A methionine sits in a loop of the DUF6876 domain-containing protein from Xanthocytophaga, its flexible, greasy side chain right next to a leucine. Together with nearby strand and helix residues, it forms the site for our binder, a 117-residue nanobody. Every structure and every change in binding here comes from computation, not measurement.

The target: MIASSMNESSSNGSSNRIPNLNQQLAHFTGSEYYYRHMLSRLYYTEGVQYLAQTYRCYWLLDKILIEAALNKNLLKEDFQVWKLTWLREDVFELHCLDGNDRELFKEVIPYSDFVADHLTLWFSDGVLLLPTEY

The starting nanobody: QVQLQESGGGLVQAGGSLRLSCKASGITVSNYAMTWYRQAPGKERELVALITTDGYIATVDSVKGRFTISRDNVQNTVYLEMNNLKPEDTAVYYCNAVNMARELEYWGQGTQVTVSS

In silico complex, binder last:
């Protein structure tokens, strides 16, 4: 049956996850336009807008930018490293570090259909951006 | 047209409580992220609490545990319960509604909260 060739190892057939989404986004090397995030009033780049639209993760922008606007441990940090990491099944961990790997925030995301195992974003001077757009 | 009407502000002694209401017309509050902002004299407007369409709630740390946002879809109204009020909470409080997918944003006129020591 020809249909089985598209998924020839159905018992091993978890091949649709992206190990590191940043590699798919590496062509974004800067941004000419900055989008205003309406809930937090902070900003994000063209590359982050593409990410949110293409991979349907505006919820992630909301969570990061709302925390950046409201959390006292984050308010005074001009540079933040945000990592979304797959743990198991539909469960993810959202982690924020400063520029010296000190943990500022951690939260388990109990359900997401996000397709990648790893994504790193930076927040610098009120702007959420891809590391390659720095 | 769309209107957000705040009510429930006033003068209260420190340690007291108020409940602010934001009644919406022209929109359905369950389709919008609903936010309370406040602005003290000489300061920039700051986000106090929000509730998203999916029910995610966030509050600024300075009011966490004292202020609670909630939404009543039947009354088409958003509330801010404010307990253990402090003089630092004195501000004009504004209701805000955002639908990010449609790029729509609406503001109320604001209601004054004054907390006396």
């Amino acid at each position: 049956m020809i249909a089985s060739s598209m998924n020839e190892s159905s018992s091993n057939g978890s091949s649709n996850r992206i190990p590191n989404l940043n590699q798919q986004l590496a062509h974004f090397t800067g941004s000419e336009y900055y989008y205003r995030h309406m809930l937090s009033r902070l900003y994000y780049t063209e590359g982050v807008q593409y990410l949110a639209q293409t991979y349907r993760c505006y919820w992630l922008l909301d969570k990061i930018l709302i925390e950046a606007a409201l959390n006292k441990n984050l308010l005074k940090e001009d540079f933040q490293v945000w990592k979304l990491t797959w743990l198991r099944e539909d469960v993810f961990e959202l982690h924020c570090l400063d520029g010296n790997d000190r943990e500022l925030f951690k939260e388990v995301i109990p359900y997401s259909d996000f397709v990648a195992d790893h994504l790193t974003l930076w927040f610098s001077d009120g702007v959420l951006l891809l590391p390659t757009e720095y | 047209q769309v209107q957000l009407q705040e009510s429930g502000g006033g003068l209260v002694q420190a340690g007291g409580s108020l409940r602010l209401s934001c009644k919406a017309s022209g929109i359905t509050v369950s389709n919008y992220a609903m936010t309370w902002y406040r602005q003290a004299p000489g300061k920039e407007r700051e986000l106090v609490a929000l509730i998203t369409t999916d029910g995610y709630i966030a509050t600024v740390d300075s009011v966490k545990g004292r202020f609670t946002i909630s939404r009543d879809n039947v009354q088409n109204t958003v509330y801010l319960e404010m307990n253990n009020l402090k003089p630092e909470d004195t501000a004009v409080y504004y209701c805000n509604a955002v639908n990010m997918a449609r790029e729509l944003e609406y503001w109320g006129q604001g209601t004054q909260v004054t907390v006396s020591s």

Numbering runs sequentially along each chain, rather than following an antibody scheme. In the starting model, the binder's CDR3 covers the target's His37, Met38 and Leu39, with binder Glu105 forming salt bridges to the target's Arg36 and Arg41. CDR2 and the framework lie against the target's Ile66, Leu70 and Lys72.

A script picks the replacements, all in the binder. Each variant is built on the baseline, the best design so far, and its replacements carry forward only if it improves on that baseline.

Q: Would you expect Y56R/T59L/V98E to bind less well than the baseline?

A: Yes, much weaker binding is expected, and no reliable pose emerges. In the baseline, CDR2's Tyr56 rests on the target's Ile66, Thr59 grazes its Leu70, and CDR3's Val98 sits against its Met38 and Leu39. Putting charges on two greasy contacts is a plausible cause, though the three replacements can't be separated.

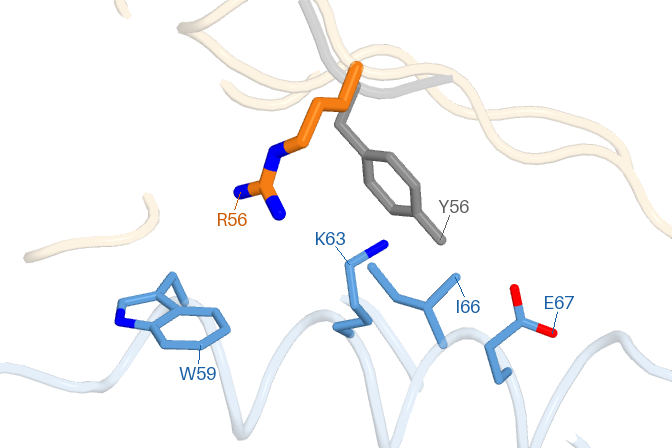
Y56R, laid onto the earlier design's pose, near target Trp59, Lys63, Ile66 and Glu67, with the old side chain gray, the new one orange and the target blue. In every panel, a dashed line is a polar contact in that particular model; the text follows the consensus of the predictions, so the two can differ.

Q: Tighter or looser predicted binding after A33G?

A: Tighter, by prediction, so Gly33 joins the baseline. Ala33 in CDR1 presses against the target's Leu39, whereas glycine only brushes it. Less contact doesn't itself explain a gain, but losing the methyl group may give the leucine room or let CDR1 relax.

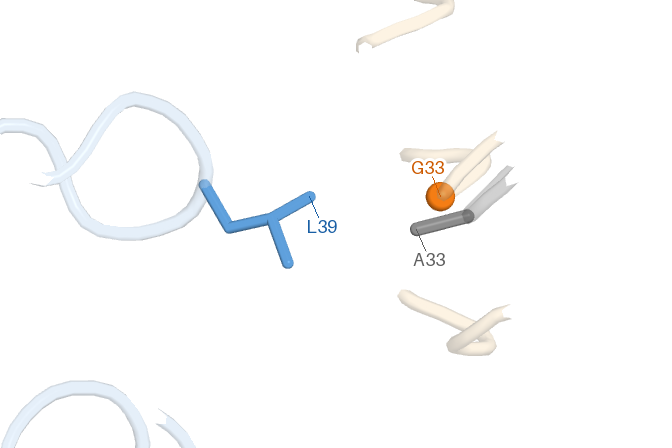
A33G beside target Leu39.

Q: Does T59I/N96W/M100W make a better or a worse binder in the model?

A: Neither; predicted binding stays comparable, and the baseline stands. In CDR3, Trp100 keeps methionine's contacts with the target's His37, Met38 and Leu39, reaches its Tyr44, Tyr58 and Leu61, and hydrogen-bonds to its Asp62. Trp96 trades a faint touch on the target's Arg41 for packing against its Met38. Meanwhile, Ile59 loses touch with the target and binder Glu105 loses its salt bridge. Extra contact doesn't guarantee a better design.

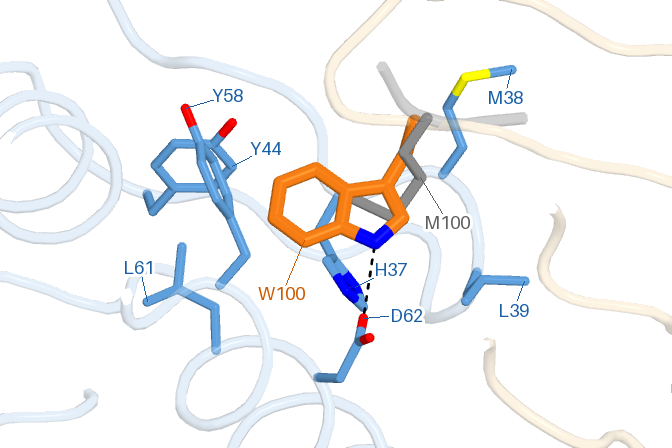
M100W among target His37, Met38, Leu39, Tyr44, Tyr58, Leu61 and Asp62.

Q: Is weaker binding predicted for G33A/M100R?

A: Yes, weaker binding is predicted. Arg100 gains a salt bridge to the target's Asp62 and leans on its Tyr58, but gives up methionine's hold on His37, Met38 and Leu39. Ala33 returns to the target's Leu39, undoing the earlier gain, so we can't pin the loss on arginine.

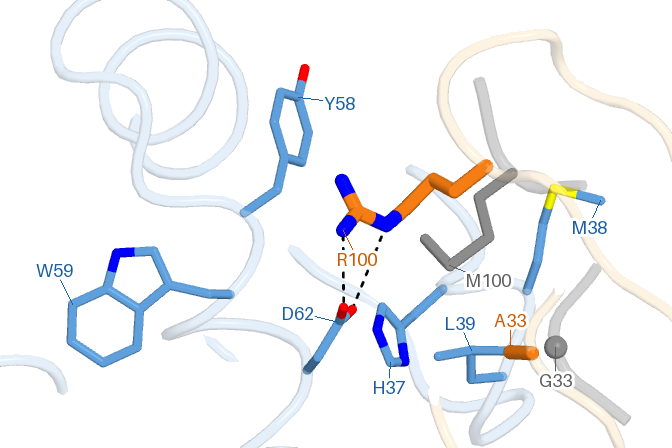
M100R and G33A with target His37, Met38, Leu39, Tyr58 and Asp62.

Q: Is N96L/L104K predicted to tighten or loosen binding?

A: To loosen it greatly, leaving no trustworthy model of the complex. In the baseline, CDR3's Asn96 and Leu104 only skim the target's Arg41 and Met38, respectively. Such light contacts don't explain the result; the shape of CDR3 may be what suffers.

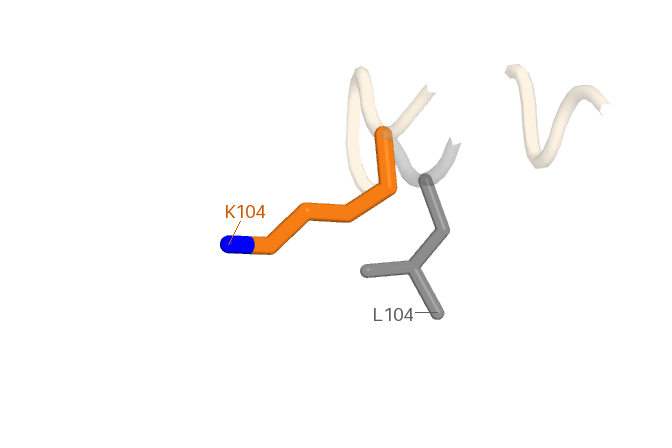
L104K, with no target residue close enough to draw.

Q: Better or worse, by prediction, with G33A/M100E/A101F?

A: A far worse binder is predicted, with no dependable pose. Glu100 replaces a methionine nestled against the target's His37, Met38 and Leu39, and could bring a negative charge near its Asp62. The less favored Ala33 is also back, and a bulky phenylalanine replaces Ala101, which has no lasting target contact. Any of these could contribute.

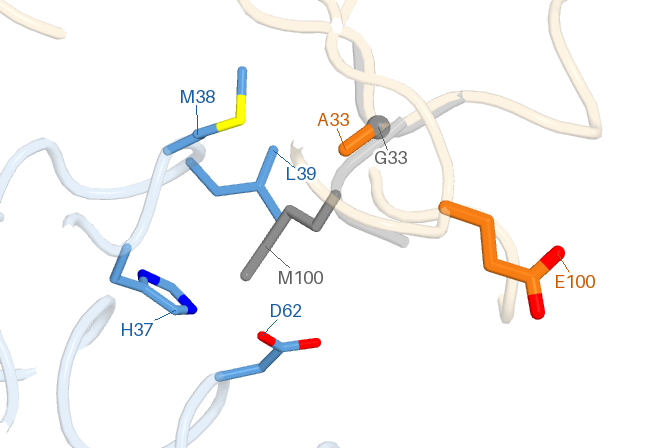
M100E and G33A, laid onto the earlier design's pose, near target His37, Met38, Leu39 and Asp62.

Q: Would you expect L50M/E105D to fall short of the baseline?

A: Yes, predicted binding is far weaker, and the model can't place the binder with confidence. Both replacements look mild. Still, methionine may fit the target's Ile66 less snugly than CDR2's branched Leu50, and aspartate has less reach than Glu105 toward the target's Arg41. Which matters more is unresolved.

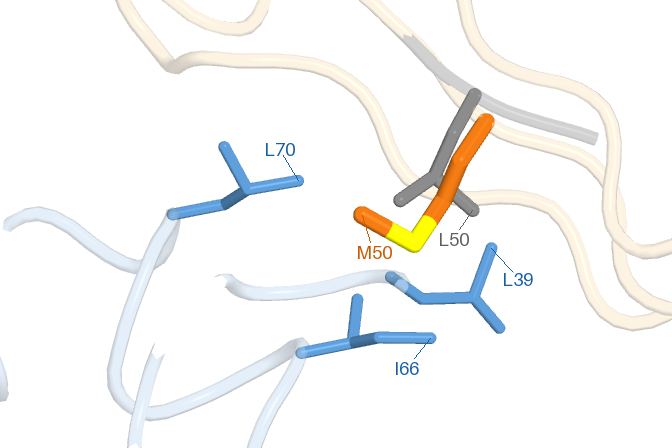
L50M near target Leu39, Ile66 and Leu70.

Q: Tighter or looser in the model after M100Y/E105W?

A: Much looser in the model, again without a convincing pose. Rings replace both the methionine on the target's loop and the glutamate paired with its Arg41. Since tryptophan fits at position 100 in an earlier variant, size there seems an insufficient explanation; the trouble may be Trp105 or the combination.

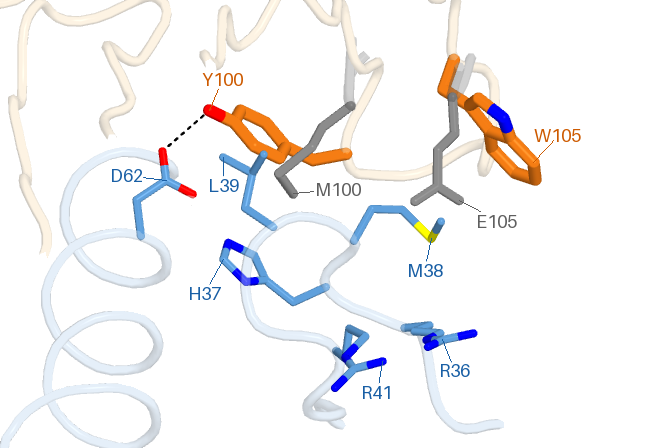
M100Y and E105W near target Arg36, His37, Met38, Leu39, Arg41 and Asp62.

Q: Does N99D/A101P/E103Q turn this into a better or a worse predicted binder?

A: A far better one in the model, and all three CDR3 replacements enter the baseline. Pro101 packs against the target's Tyr58, where alanine made no stable contact. Gln103 turns glutamate's glancing touch on the target's Met38 into real packing and hydrogen-bonds to its Tyr44, while Asp99 newly grazes Met38. Binder Met100 now reaches the target's Tyr58, and binder Thr52 its Asp62. Proline may stiffen the loop while offering a good surface for an aromatic ring, but the credit belongs to the trio.

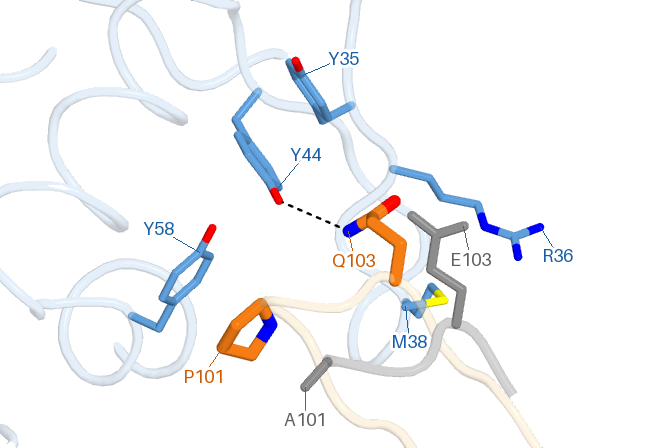
E103Q and A101P with target Tyr35, Arg36, Met38, Tyr44 and Tyr58.

Q: Should we expect M100K to bind less well than the baseline?

A: Yes, far weaker binding is expected. Lysine forms a salt bridge with the target's Asp62 but abandons methionine's packing against His37, Met38, Tyr44 and Tyr58. The binder's Thr52, Pro101 and Gln103 lose their packing too, though its Asp61 gains a hydrogen bond to the target's Lys72 backbone. This lone replacement suggests that the charge pair can't pay for leaving the pocket.

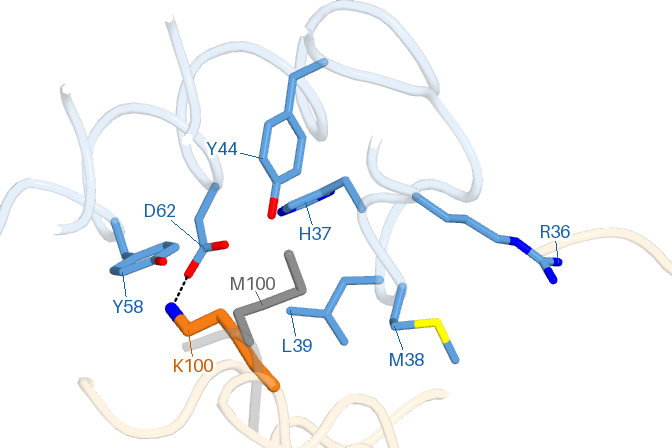
M100K with target His37, Met38, Tyr44, Tyr58 and Asp62.

Q: Tighter or looser predicted binding after L104I/E105L?

A: Far looser, by prediction. Leu105 still lies against the target's Met38 but can't pair with its Arg41, and Ile104 loses leucine's slight contact with Met38. Binder Tyr37 loses its hydrogen bond to Arg41, and binder Gln103 switches its own from the target's Tyr44 to the Arg36 backbone. A greasy residue may sit poorly beside arginine, or isoleucine may distort the loop.

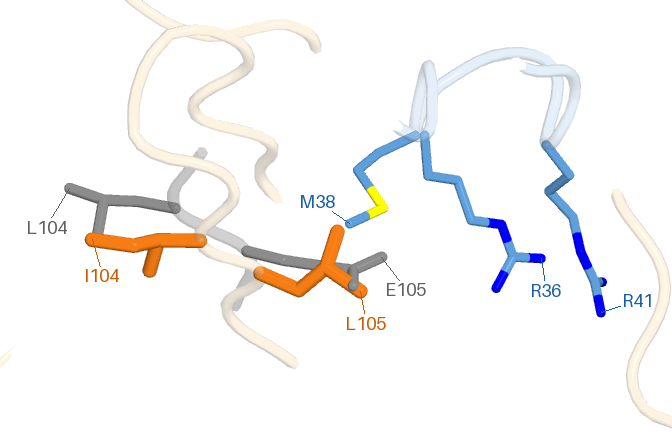
E105L and L104I near target Arg36, Met38 and Arg41.

Q: Is the modelled binder better or worse with G33A/D54G/M100R?

A: Far worse, as modelled. Like lysine, Arg100 pairs with the target's Asp62 and leaves the pocket, while the binder's Thr52 and Gln103 lose packing. Ala33 again meets the target's Leu39, and Gly54 in CDR2 drops aspartate's faint contact with its Trp59. The echo of M100K makes arginine a suspect, though it doesn't act alone.

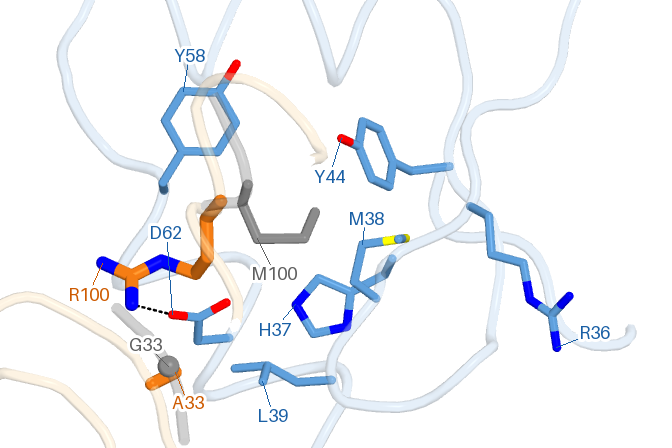
M100R and G33A with target His37, Met38, Leu39, Tyr44, Tyr58 and Asp62.

Q: Is weaker binding expected from D54E/Y56R/Q103N?

A: Yes, much weaker binding is predicted. Tyr56 lies across the target's Lys63 and Ile66 and hydrogen-bonds to its Glu67. Arginine trades that for a salt bridge to Asp62, while sitting near the like-charged Lys63. Glu54 brings its own negative charge close to the target's Asp62, and the shorter Asn103 loses the bond to its Tyr44 and scarcely reaches Met38. The binder's Met100 and Pro101 also slip off the target's Tyr58. Repulsion and lost packing probably both count.

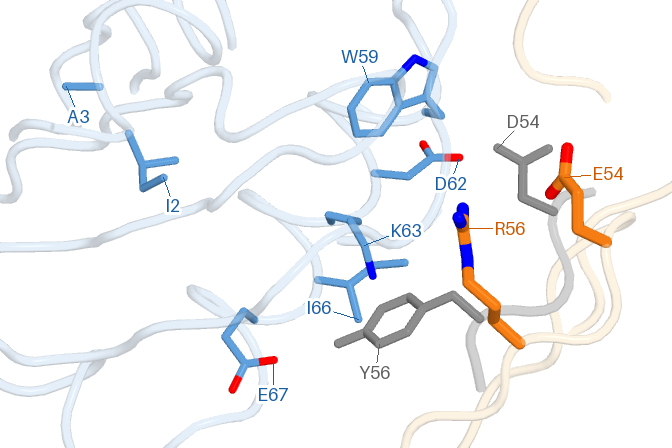
Y56R and D54E near target Trp59, Asp62, Lys63, Ile66 and Glu67.

Q: Does G33A/D54G/P101D tighten or loosen predicted binding?

A: It loosens predicted binding sharply. Asp101 keeps none of proline's contact with the target's Tyr58, and binder Met100 loses that ring as well. Ala33 is back on the target's Leu39, and Gly54 no longer reaches its Trp59. The framework gains contacts with the target's Leu70 and Lys72, but these apparently can't compensate.

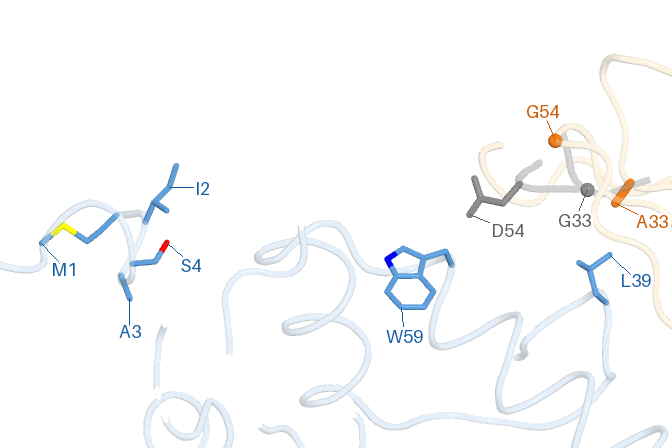
G33A and D54G near target Leu39, Trp59 and the N-terminal residues.

Q: A better or a worse predicted binder with G33L/A58G/V98A?

A: A far worse one is predicted, with no credible pose. Leu33 adds bulk near the target's Leu39, where even alanine is less favored than glycine. Ala98 trims the valine that covers the target's Met38 and Leu39, and Gly58 removes a light CDR2 contact with its Ile66 and Leu70. Crowding in one spot and a gap in another could explain it.

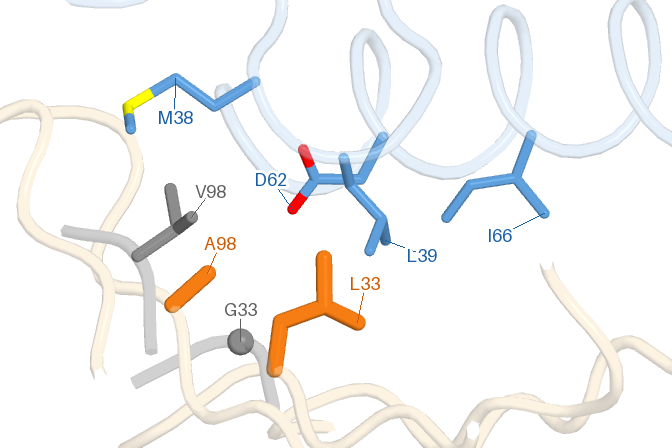
G33L and V98A near target Met38, Leu39, Asp62 and Ile66.

Q: Would you expect D54S/M100T to bind less well than the baseline?

A: No, better binding is expected, and both replacements join the baseline. Thr100 retains packing against the target's His37, Tyr44 and Tyr58, and exchanges packing on Met38 for a hydrogen bond to its backbone. Binder Gln103 gains a bond to the target's Arg36 backbone. Ser54 skims the target's Trp59 just as aspartate does, but removes a negative charge not far from Asp62. Either replacement, or both, could be responsible.

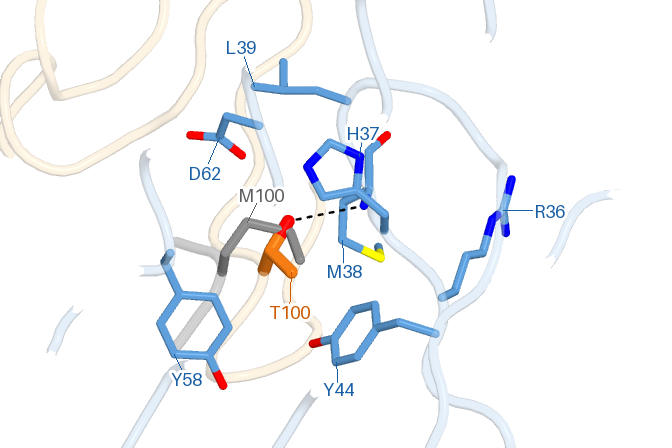
M100T among target His37, Met38, Tyr44, Tyr58 and Asp62.

Q: Tighter or looser predicted binding after E105S?

A: Neither, really; the prediction is about level, so Glu105 stays. Serine loses the salt bridge to the target's Arg41 and hardly reaches its Met38. Binder Tyr37 loses its bond to Arg41 and Thr100 its packing on the target's Tyr44, while Tyr56 gains packing on the target's Glu67. The salt bridge thus looks dispensable here, so its loss alone is unlikely to explain the earlier setbacks involving position 105.

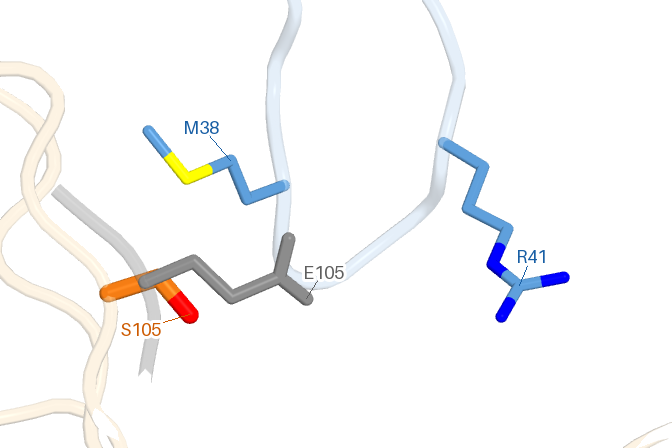
E105S near target Met38 and Arg41.

The best design carries A33G/D54S/N99D/M100T/A101P/E103Q. It is predicted to bind far better than the starting nanobody, with a confidently modelled interface.

Its sequence: QVQLQESGGGLVQAGGSLRLSCKASGITVSNYGMTWYRQAPGKERELVALITTSGYIATVDSVKGRFTISRDNVQNTVYLEMNNLKPEDTAVYYCNAVDTPRQLEYWGQGTQVTVSS

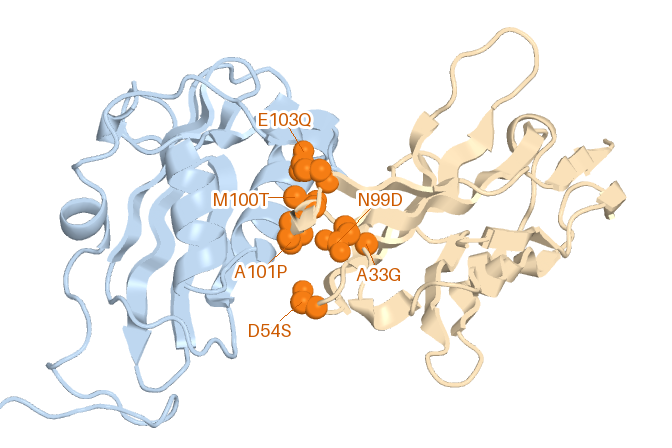
The whole final complex, target pale blue and binder pale orange, with side chains that differ from the start as orange spheres.

So what does this target want? The predictions favor close, uncharged packing around its Met38 and Leu39, with binder Val98 covering both and glycine leaving room at position 33. Position 100 does best, among the designs tried, as a threonine that sits against the target's His37, Tyr44 and Tyr58 and bonds to the Met38 backbone. Beside it, the favored CDR3 puts Pro101 on the target's Tyr58 and Gln103 at its Arg36 backbone, although these arrive together with Asp99 and their separate worth is unknown.

On the helical side, the favored design keeps hydrophobic Leu50 and aromatic Tyr56 against the target's Ile66, Thr52 against its Leu39 and Asp62, and a small, neutral Ser54 near its Trp59. Binder Asp61 pairs with the target's Lys72. Binder Glu105 and Tyr37 meet the target's Arg41, though serine serves about as well at 105.

The predictions argue against bulk at position 33 and against trading packing at position 100 for a salt bridge to the target's Asp62. More tentatively, since the evidence comes from combined replacements, they also disfavor charges at binder positions 56, 98 and 101, and disturbing Leu104.